A minibinder for an archaeal 4-hydroxy-tetrahydrodipicolinate synthase

A charged lysine stood among the largely hydrophobic strands of this site, with a binder glutamate reaching in to meet it. The target was 4-hydroxy-tetrahydrodipicolinate synthase from a Candidatus Bathyarchaeota archaeon, and the binder had 63 residues. Every structure and every effect on binding was computed rather than measured.

The target sequence: MHYRRIAESIDIPVLIYNNPGRTGVNLETETVRRLAEIDNIVGIKDSSGDLTLTAQYIMECPREFAVLAGRDSLILATLLYGGKGAVAATANVAPKLIVGIYESFMRGDLEKARELQFKLLQLRLAFNLGTFPAVVKEAMTILKRPSGPARSPVSSLPEDKRQRLKSILKGIGLIED

The starting binder: MTKLAKRLPGLRPNAVFESEDPDFDEALVLFGPPPEPEPDATFRFRLVLGDDPVDVTFRYRDL

Predicted starting complex, target first:
């Protein structure tokens, strides 16, 4: 009921966000299905990590309601079930990699799509080297200057963590060496 | 075409949209071809987690 009141009180489209790790509870599929009938409620970001639930959202909601992967590791799986995209921090660091997952899937190259999904997973796991903002900032710095001198006055990661991040970026092909 | 994509006419295929909000650290990815590209297109939507709405403005990121 809160979502309907929020949608009816604003002019912009609403994306529902399911994240039981933050709310303590999943949005029930019947609730999401009813909300999807409201014109201004355009989709759901599902960060549950529960692909059965993701599949239920996709199966039971109208086709025009966008189900988006909220976990980077589940982008390909969500796409396979009929998901329409993602909301993910790794997309800031590796946008071509995520686009490559979709392009490979669309041409039927599932081996390549899985390879790229697992590269993205490696990047996602690297976010544990610090906070998301700090790791994203340092990754973007490394991508701009892969061979550059190490430290700026405003380093976002300790040097050992920065070197591990650089090694991961190299191993998944985002930088050369 | 999804209701989300209908609010974003002129999207580029395989679109990635970066946030203009410095406190929002995720990007939006939309799969599928848009009807037409629109340079400098931005859009805003409300992301609602329980009772906590966040309005985010996105812009196309040219790859």
């Amino acid at each position: 009921m809160h979502y309907r009141r929020i949608a009816e009180s604003i002019d912009i489209p609403v994306l529902i966000y399911n994240n039981p790790g933050r709310t303590g509870v999943n949005l029930e599929t019947e609730t999401v299905r009813r909300l999807a009938e409201i014109d201004n409620i355009v989709g759901i970001k599902d960060s549950s990590g529960d692909l059965t639930l993701t599949a239920q959202y996709i199966m039971e909601c109208p086709r025009e309601f966008a189900v988006l992967a909220g976990r980077d590791s589940l982008i390909l799986a969500t796409l396979l079930y009929g998901g329409k995209g993602a909301v993910a921090a790794t997309a800031n660091v590796a946008p071509k990699l995520i686009v490559g997952i979709y392009e490979s899937f669309m041409r039927g190259d599932l081996e390549k799509a899985r390879e790229l999904q697992f590269k993205l997973l490696q990047l996602r796991l690297a976010f544990n080297l610090g906070t998301f903002p700090a790791v994203v900032k340092e990754a973007m710095t490394i991508l701009k200057r892969p061979s550059g001198p190490a430290r700026s006055p405003v380093s976002s990661l300790p040097e050992d963590k920065r070197q591990r991040l650089k090694s991961i970026l190299k191993g998944i092909g985002l930088i050369e060496d | 075409m999804t209701k989300l994509a209908k609010r974003l006419p002129g999207l580029r295929p395989n679109a990635v949209f970066e946030s203009e909000d410095p406190d929002f650290d995720e990007a939006l990815v939309l799969f599928g071809p848009p009807p037409e590209p629109e340079p400098d297109a931005t859009f805003r939507f409300r992301l609602v987690l329980g009772d906590d709405p966040v309005d985010v403005t996105f812009r196309y990121r040219d790859l």

Each step changed the baseline, meaning the best binder so far.

We began with L47F, on a binder strand, where leucine touched target Leu15, Tyr17 and that lysine, Lys45. The binder was predicted to bind as before, and the baseline stood. The ring kept Leu15 and reached Val87 but left the other partners, apparently an even trade.

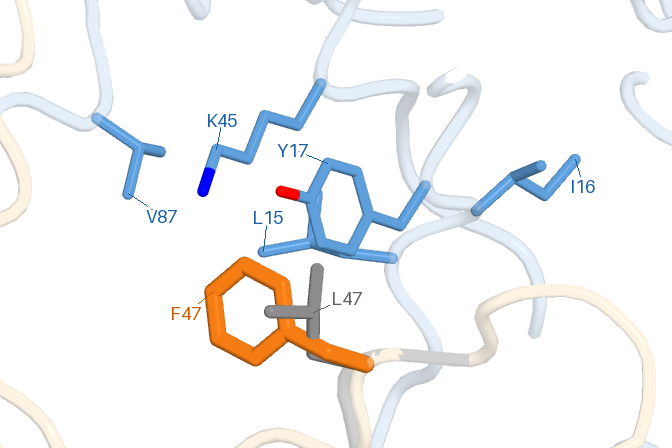
L47F beside target Leu15, Tyr17, Lys45 and Val87, with the old side chain gray, the new one orange and the target blue. Dashes in these pictures mark polar contacts in a single prediction; the text counts only contacts that most of the models share.

Next came F24N+R46L. The loop phenylalanine touched target Val87, while the strand arginine lay against target Ile10, Ile12 and Val14. In silico this looked like a wash and was not kept. Asparagine found no lasting partner, but leucine preserved the backbone hydrogen bonds to target Pro13 and Leu15, which may have mattered more.

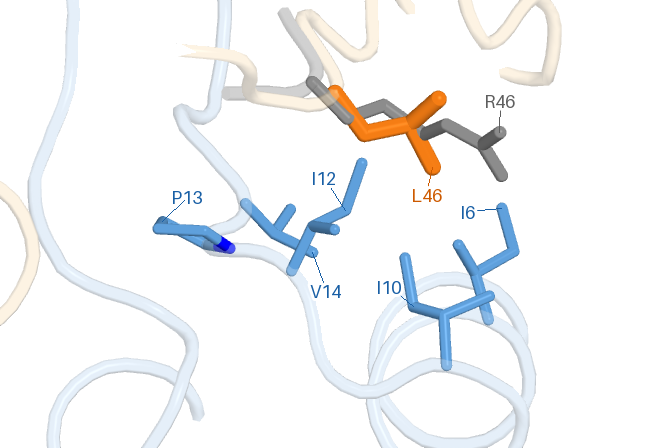
R46L near target Ile10, Ile12, Pro13 and Val14.

In N14D+F45L+L49I, the original residues touched target Val99 and Tyr102, Pro13 and Leu15, and Tyr17, Asn19, Arg22 and Thr23, respectively. Predicted affinity stayed put, as did the baseline. The hydrophobic replacements kept most of their partners, and the aspartate approached the like charge of target Glu103 without an evident net cost.

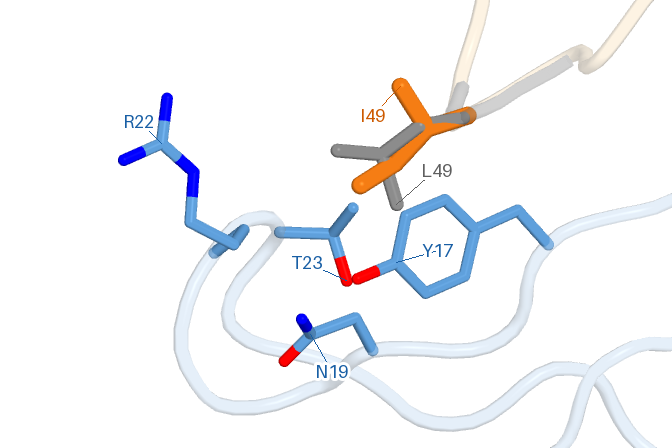
L49I near target Tyr17, Asn19, Arg22 and Thr23.

K6R+F45L+L47F combined a helix position lacking steady contacts with the strand residues flanking target Leu15. Modelled binding improved, making this the baseline. Binder Arg6 grazed target Glu64, Leu45 touched target Pro13, and Phe47 met target Leu15, Lys45 and Val87. Since L47F alone had been neutral, the gain presumably needed the other changes.

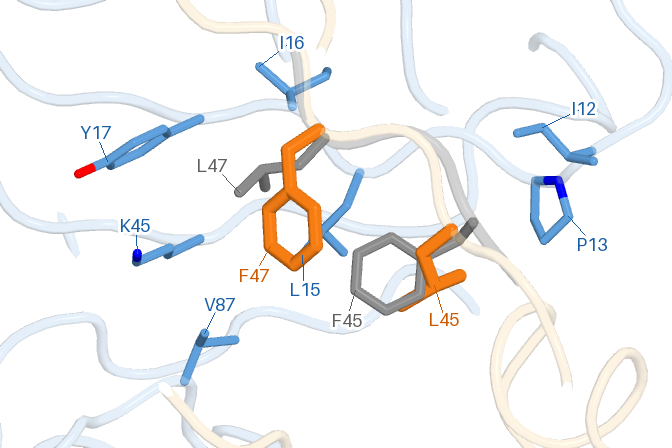
L47F and F45L near target Pro13, Leu15, Lys45 and Val87.

L11P+R12S replaced loop residues with no lasting hold on the target. The binder was expected to bind more readily, and both were carried forward. Neither newcomer made steady contact either. Proline may have stiffened the loop, but the contacts offered no explanation.

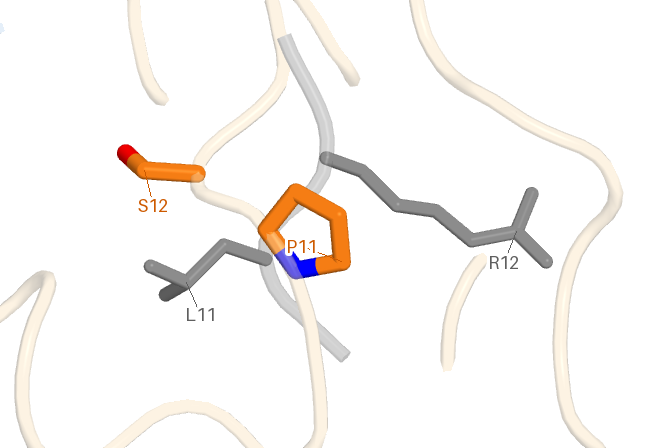
L11P and R12S, with no target residue close enough to draw.

Then came T2S+P34G+L49D, all in loops. Threonine touched target Glu64, Ala66 and Lys84, proline had no regular partner, and leucine lay beside target Tyr17 and Arg22. The calculation suggested an upgrade, and this became the baseline. Serine made only light contact and glycine none that lasted, while aspartate kept Tyr17 and formed a salt bridge with Arg22. That charge pairing was a plausible contributor, though never isolated.

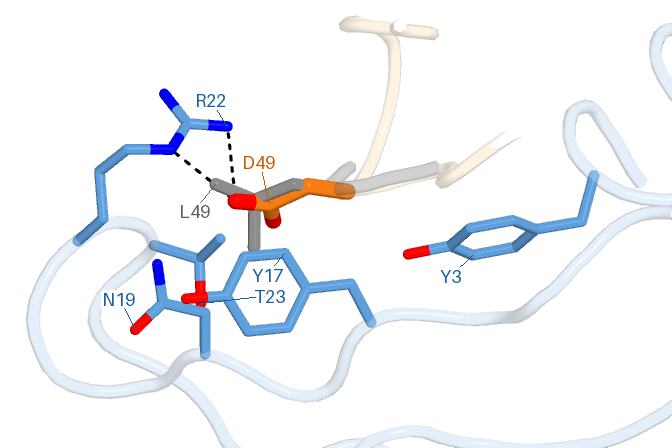
L49D near target Tyr17, Asn19, Arg22 and Thr23.

G32A+F47Y+D49W altered a glycine skimming target Tyr102, the ring beside target Lys45, and that bridging aspartate. Predicted affinity fell sharply, and the set was dropped. Alanine still skimmed Tyr102, but tyrosine kept only target Leu15, and tryptophan touched target Tyr17 and Thr23 without the bridge. Losing both the charge pair and the ring's fit probably hurt.

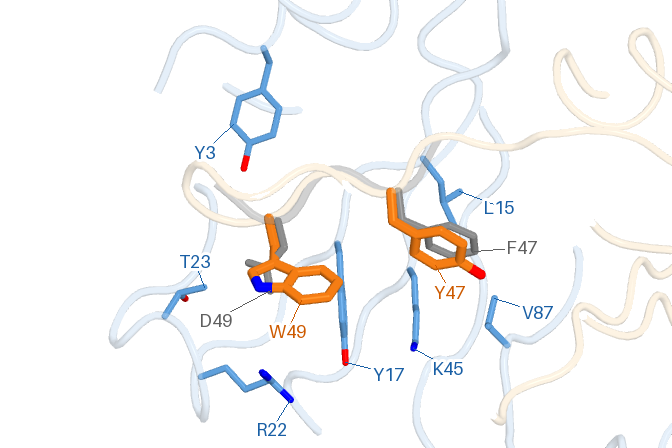
D49W and F47Y near target Leu15, Tyr17, Arg22, Lys45 and Val87.

D51N neutralized a loop aspartate that by then had no steady partner. Computed binding held steady, leaving the baseline alone. Asparagine just brushed target Met1. Elsewhere, binder Arg6 gained a salt bridge to target Asp39 as binder Lys3 lost hydrogen bonds, shifts that may have cancelled.

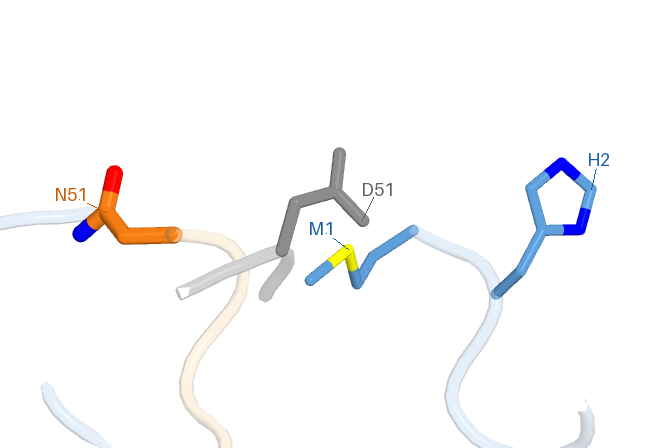
D51N near target Met1 and His2.

K3R+F31R involved two well-connected residues. The helix lysine hydrogen-bonded to the target backbone at Ala36, Ile38, Asp39 and Ile41, and the loop phenylalanine nestled among target Ile75, Ile98 and Tyr102. The binder was predicted to bind less readily, so neither was kept. Binder Arg3 lost all steady contact, and Arg31 shifted toward target Leu79 and Met106. Arginine seemed a poor match for a compact ring of carbonyls or a greasy pocket, though either change could have been responsible.

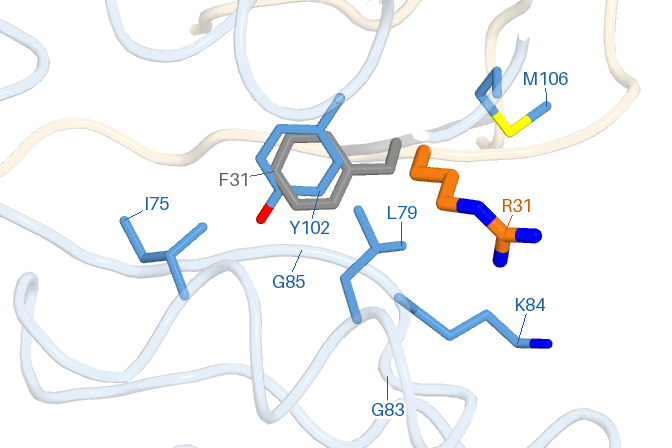
F31R near target Ile75, Leu79, Lys84, Tyr102 and Met106.

A5E replaced a helix alanine that made no sustained target contact. In silico it looked like an upgrade, and it joined the baseline. Glutamate found no partner either, so the contacts did not explain the gain. It might have steadied the helix, whose amino end generally welcomes negative charge.

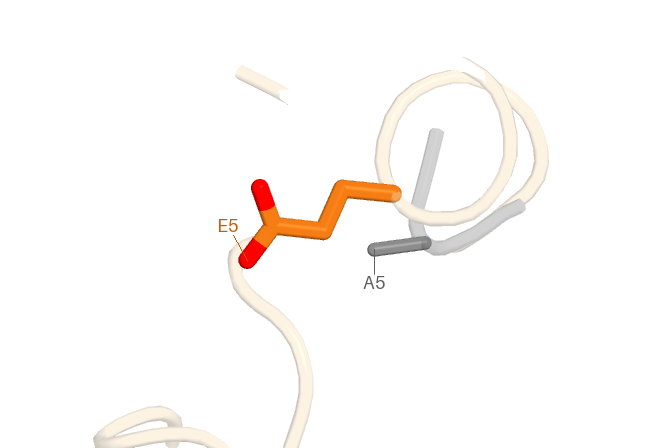
A5E, with no target residue close enough to draw.

R46Q returned to the strand arginine lying along target Ile10, Ile12 and Val14. Predicted affinity weakened, and arginine stayed. Glutamine kept the same partners and backbone bonds, although binder Arg7 lost its hydrogen bond to target Asn40. Since leucine had been tolerated alongside F24N, this patch perhaps wanted hydrocarbon surface more than charge.

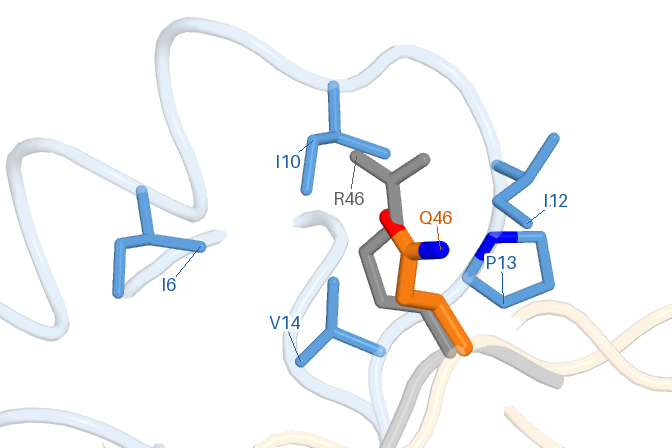
R46Q near target Ile10, Ile12, Pro13 and Val14.

In M1H+R7Y+G32D, methionine and glycine only grazed target Glu64 and Tyr102, respectively, while the helix arginine touched target Pro13 and bonded to Asp39 and Asn40. Modelled binding weakened greatly, and the baseline stood. Histidine and aspartate remained peripheral. Tyrosine lay against target Pro13, Asn40 and Val42 without the polar bonds, and binder Leu4 left target Ala66. The ring may have displaced the helix, though losing the flexible glycine was also suspect.

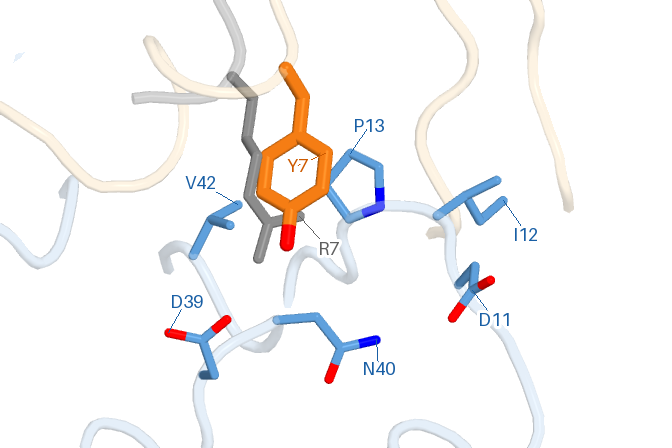
R7Y near target Pro13, Asp39, Asn40 and Val42.

N14P+F43H+D49K replaced an asparagine hydrogen-bonded to the backbone of target Val99, a phenylalanine skimming target Pro13, and the aspartate paired with target Arg22. The binder was expected to bind less readily, and these were discarded. Proline lost the hydrogen bond, histidine had no steady partner, and lysine touched target Tyr17 and Thr23. Replacing a salt bridge with a like charge plausibly contributed.

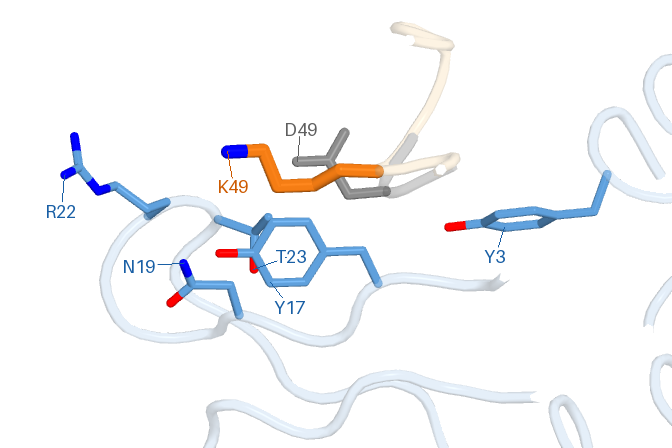
D49K near target Tyr17, Arg22 and Thr23.

R7L+D25P+E36K changed the arginine bridging to target Asp39, a loop aspartate against target Asn92 and Phe132, and a glutamate without regular contacts. The calculation indicated an upgrade, giving a new baseline. Leucine gave up the polar bonds and settled against target Pro13 and Val42, while binder Arg6 gained Asn40 and Val42. Proline retained the aspartate's contacts, and lysine stayed free. Snugger helix packing or a stiffer loop could have accounted for the gain.

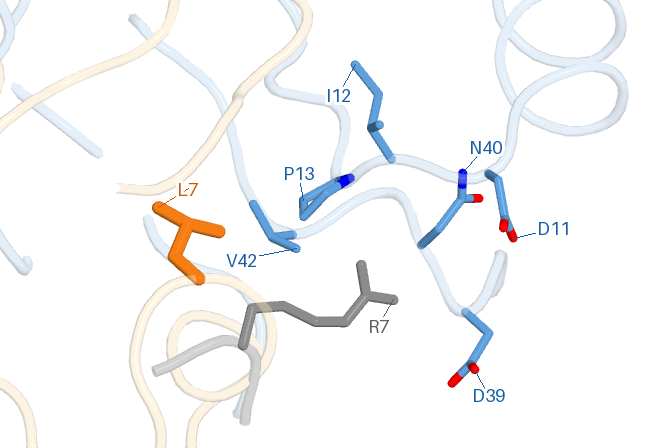
R7L near target Pro13, Asp39, Asn40 and Val42.

L4D+L7I+D55K altered the helix leucines, one on target Ala66 and the other on Pro13 and Val42, plus a strand aspartate brushing target Ile12. Predicted affinity dropped steeply, so the baseline remained. Lysine leaned on Ile12, but the new aspartate lost contact, isoleucine kept only Val42, and binder Lys3 shed hydrogen bonds. A charge on the helix's hydrophobic face may have unseated it.

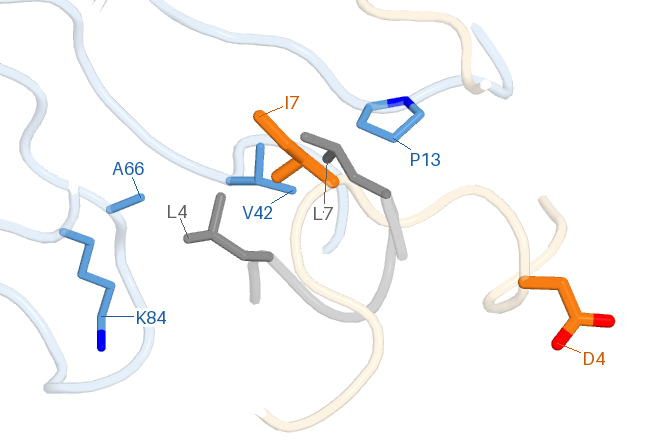
L7I and L4D near target Pro13, Val42, Ala66 and Lys84.

L7R+F47L restored starting residues in place of the leucine on target Pro13 and Val42 and the ring on target Leu15, Lys45 and Val87. Computed binding weakened, and the reversal was not kept. Arginine touched Pro13 without regaining its salt bridge, and leucine reached only target Leu15 and Tyr17. The lost packing on Val42 and Val87 was a likely reason.

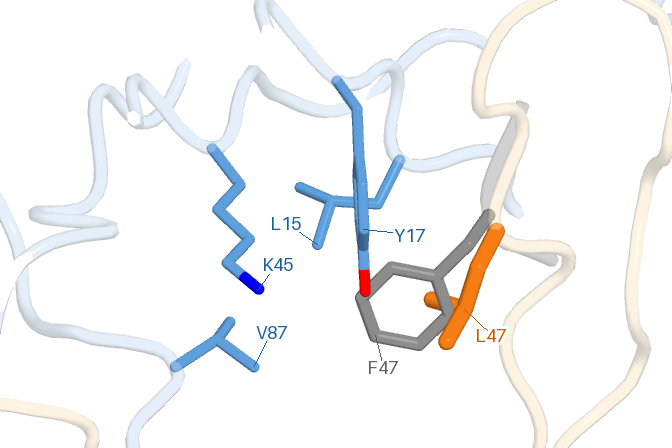
F47L near target Leu15, Tyr17, Lys45 and Val87.

The best design was therefore the baseline set by R7L+D25P+E36K. It had a confidently modelled interface and was predicted to bind far better than the starting binder.

The final binder: MSKLERLLPGPSPNAVFESEDPDFPEALVLFGPGPKPEPDATFRLRFVDGDDPVDVTFRYRDL

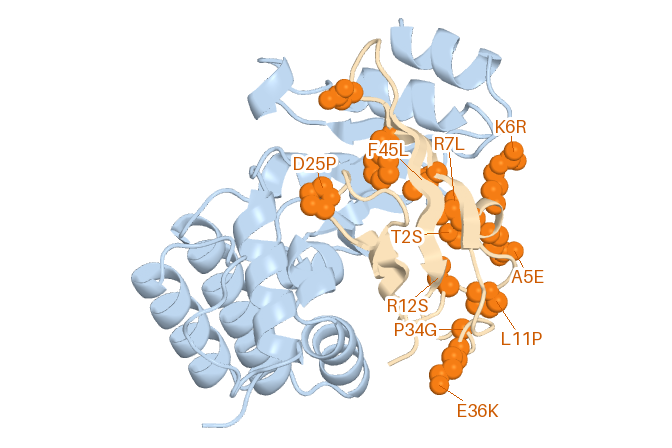
The whole final complex, with the target pale blue, the binder pale orange and side chains differing from the start as orange spheres.

So what did the predictions favor? The foundation was backbone pairing, with binder Arg46 and Val48 along target Pro13 to Tyr17, and binder Ala27 and Val29 along target Ala88 and Ala86. Binder Glu26, never varied, paired with target Lys45. The favored side chains were phenylalanine at binder position 31 for the target's Ile75 and Ile98 pocket, phenylalanine at 47 over target Leu15 and Val87, aspartate at 49 facing target Arg22, and a side chain with ample hydrocarbon at 46.

On the binder helix, the predictions favored Lys3 for the target's backbone carbonyls, Leu4 and Leu7 for target Ala66, Pro13 and Val42, Arg6 beside target Asp39, and Glu5 away from the interface. They argued against glutamine at binder position 46 and, less certainly because those changes came in groups, against arginine at 3 or 31, aspartate at 4, tyrosine at 7 or 47, replacing Gly32, and tryptophan or lysine at 49.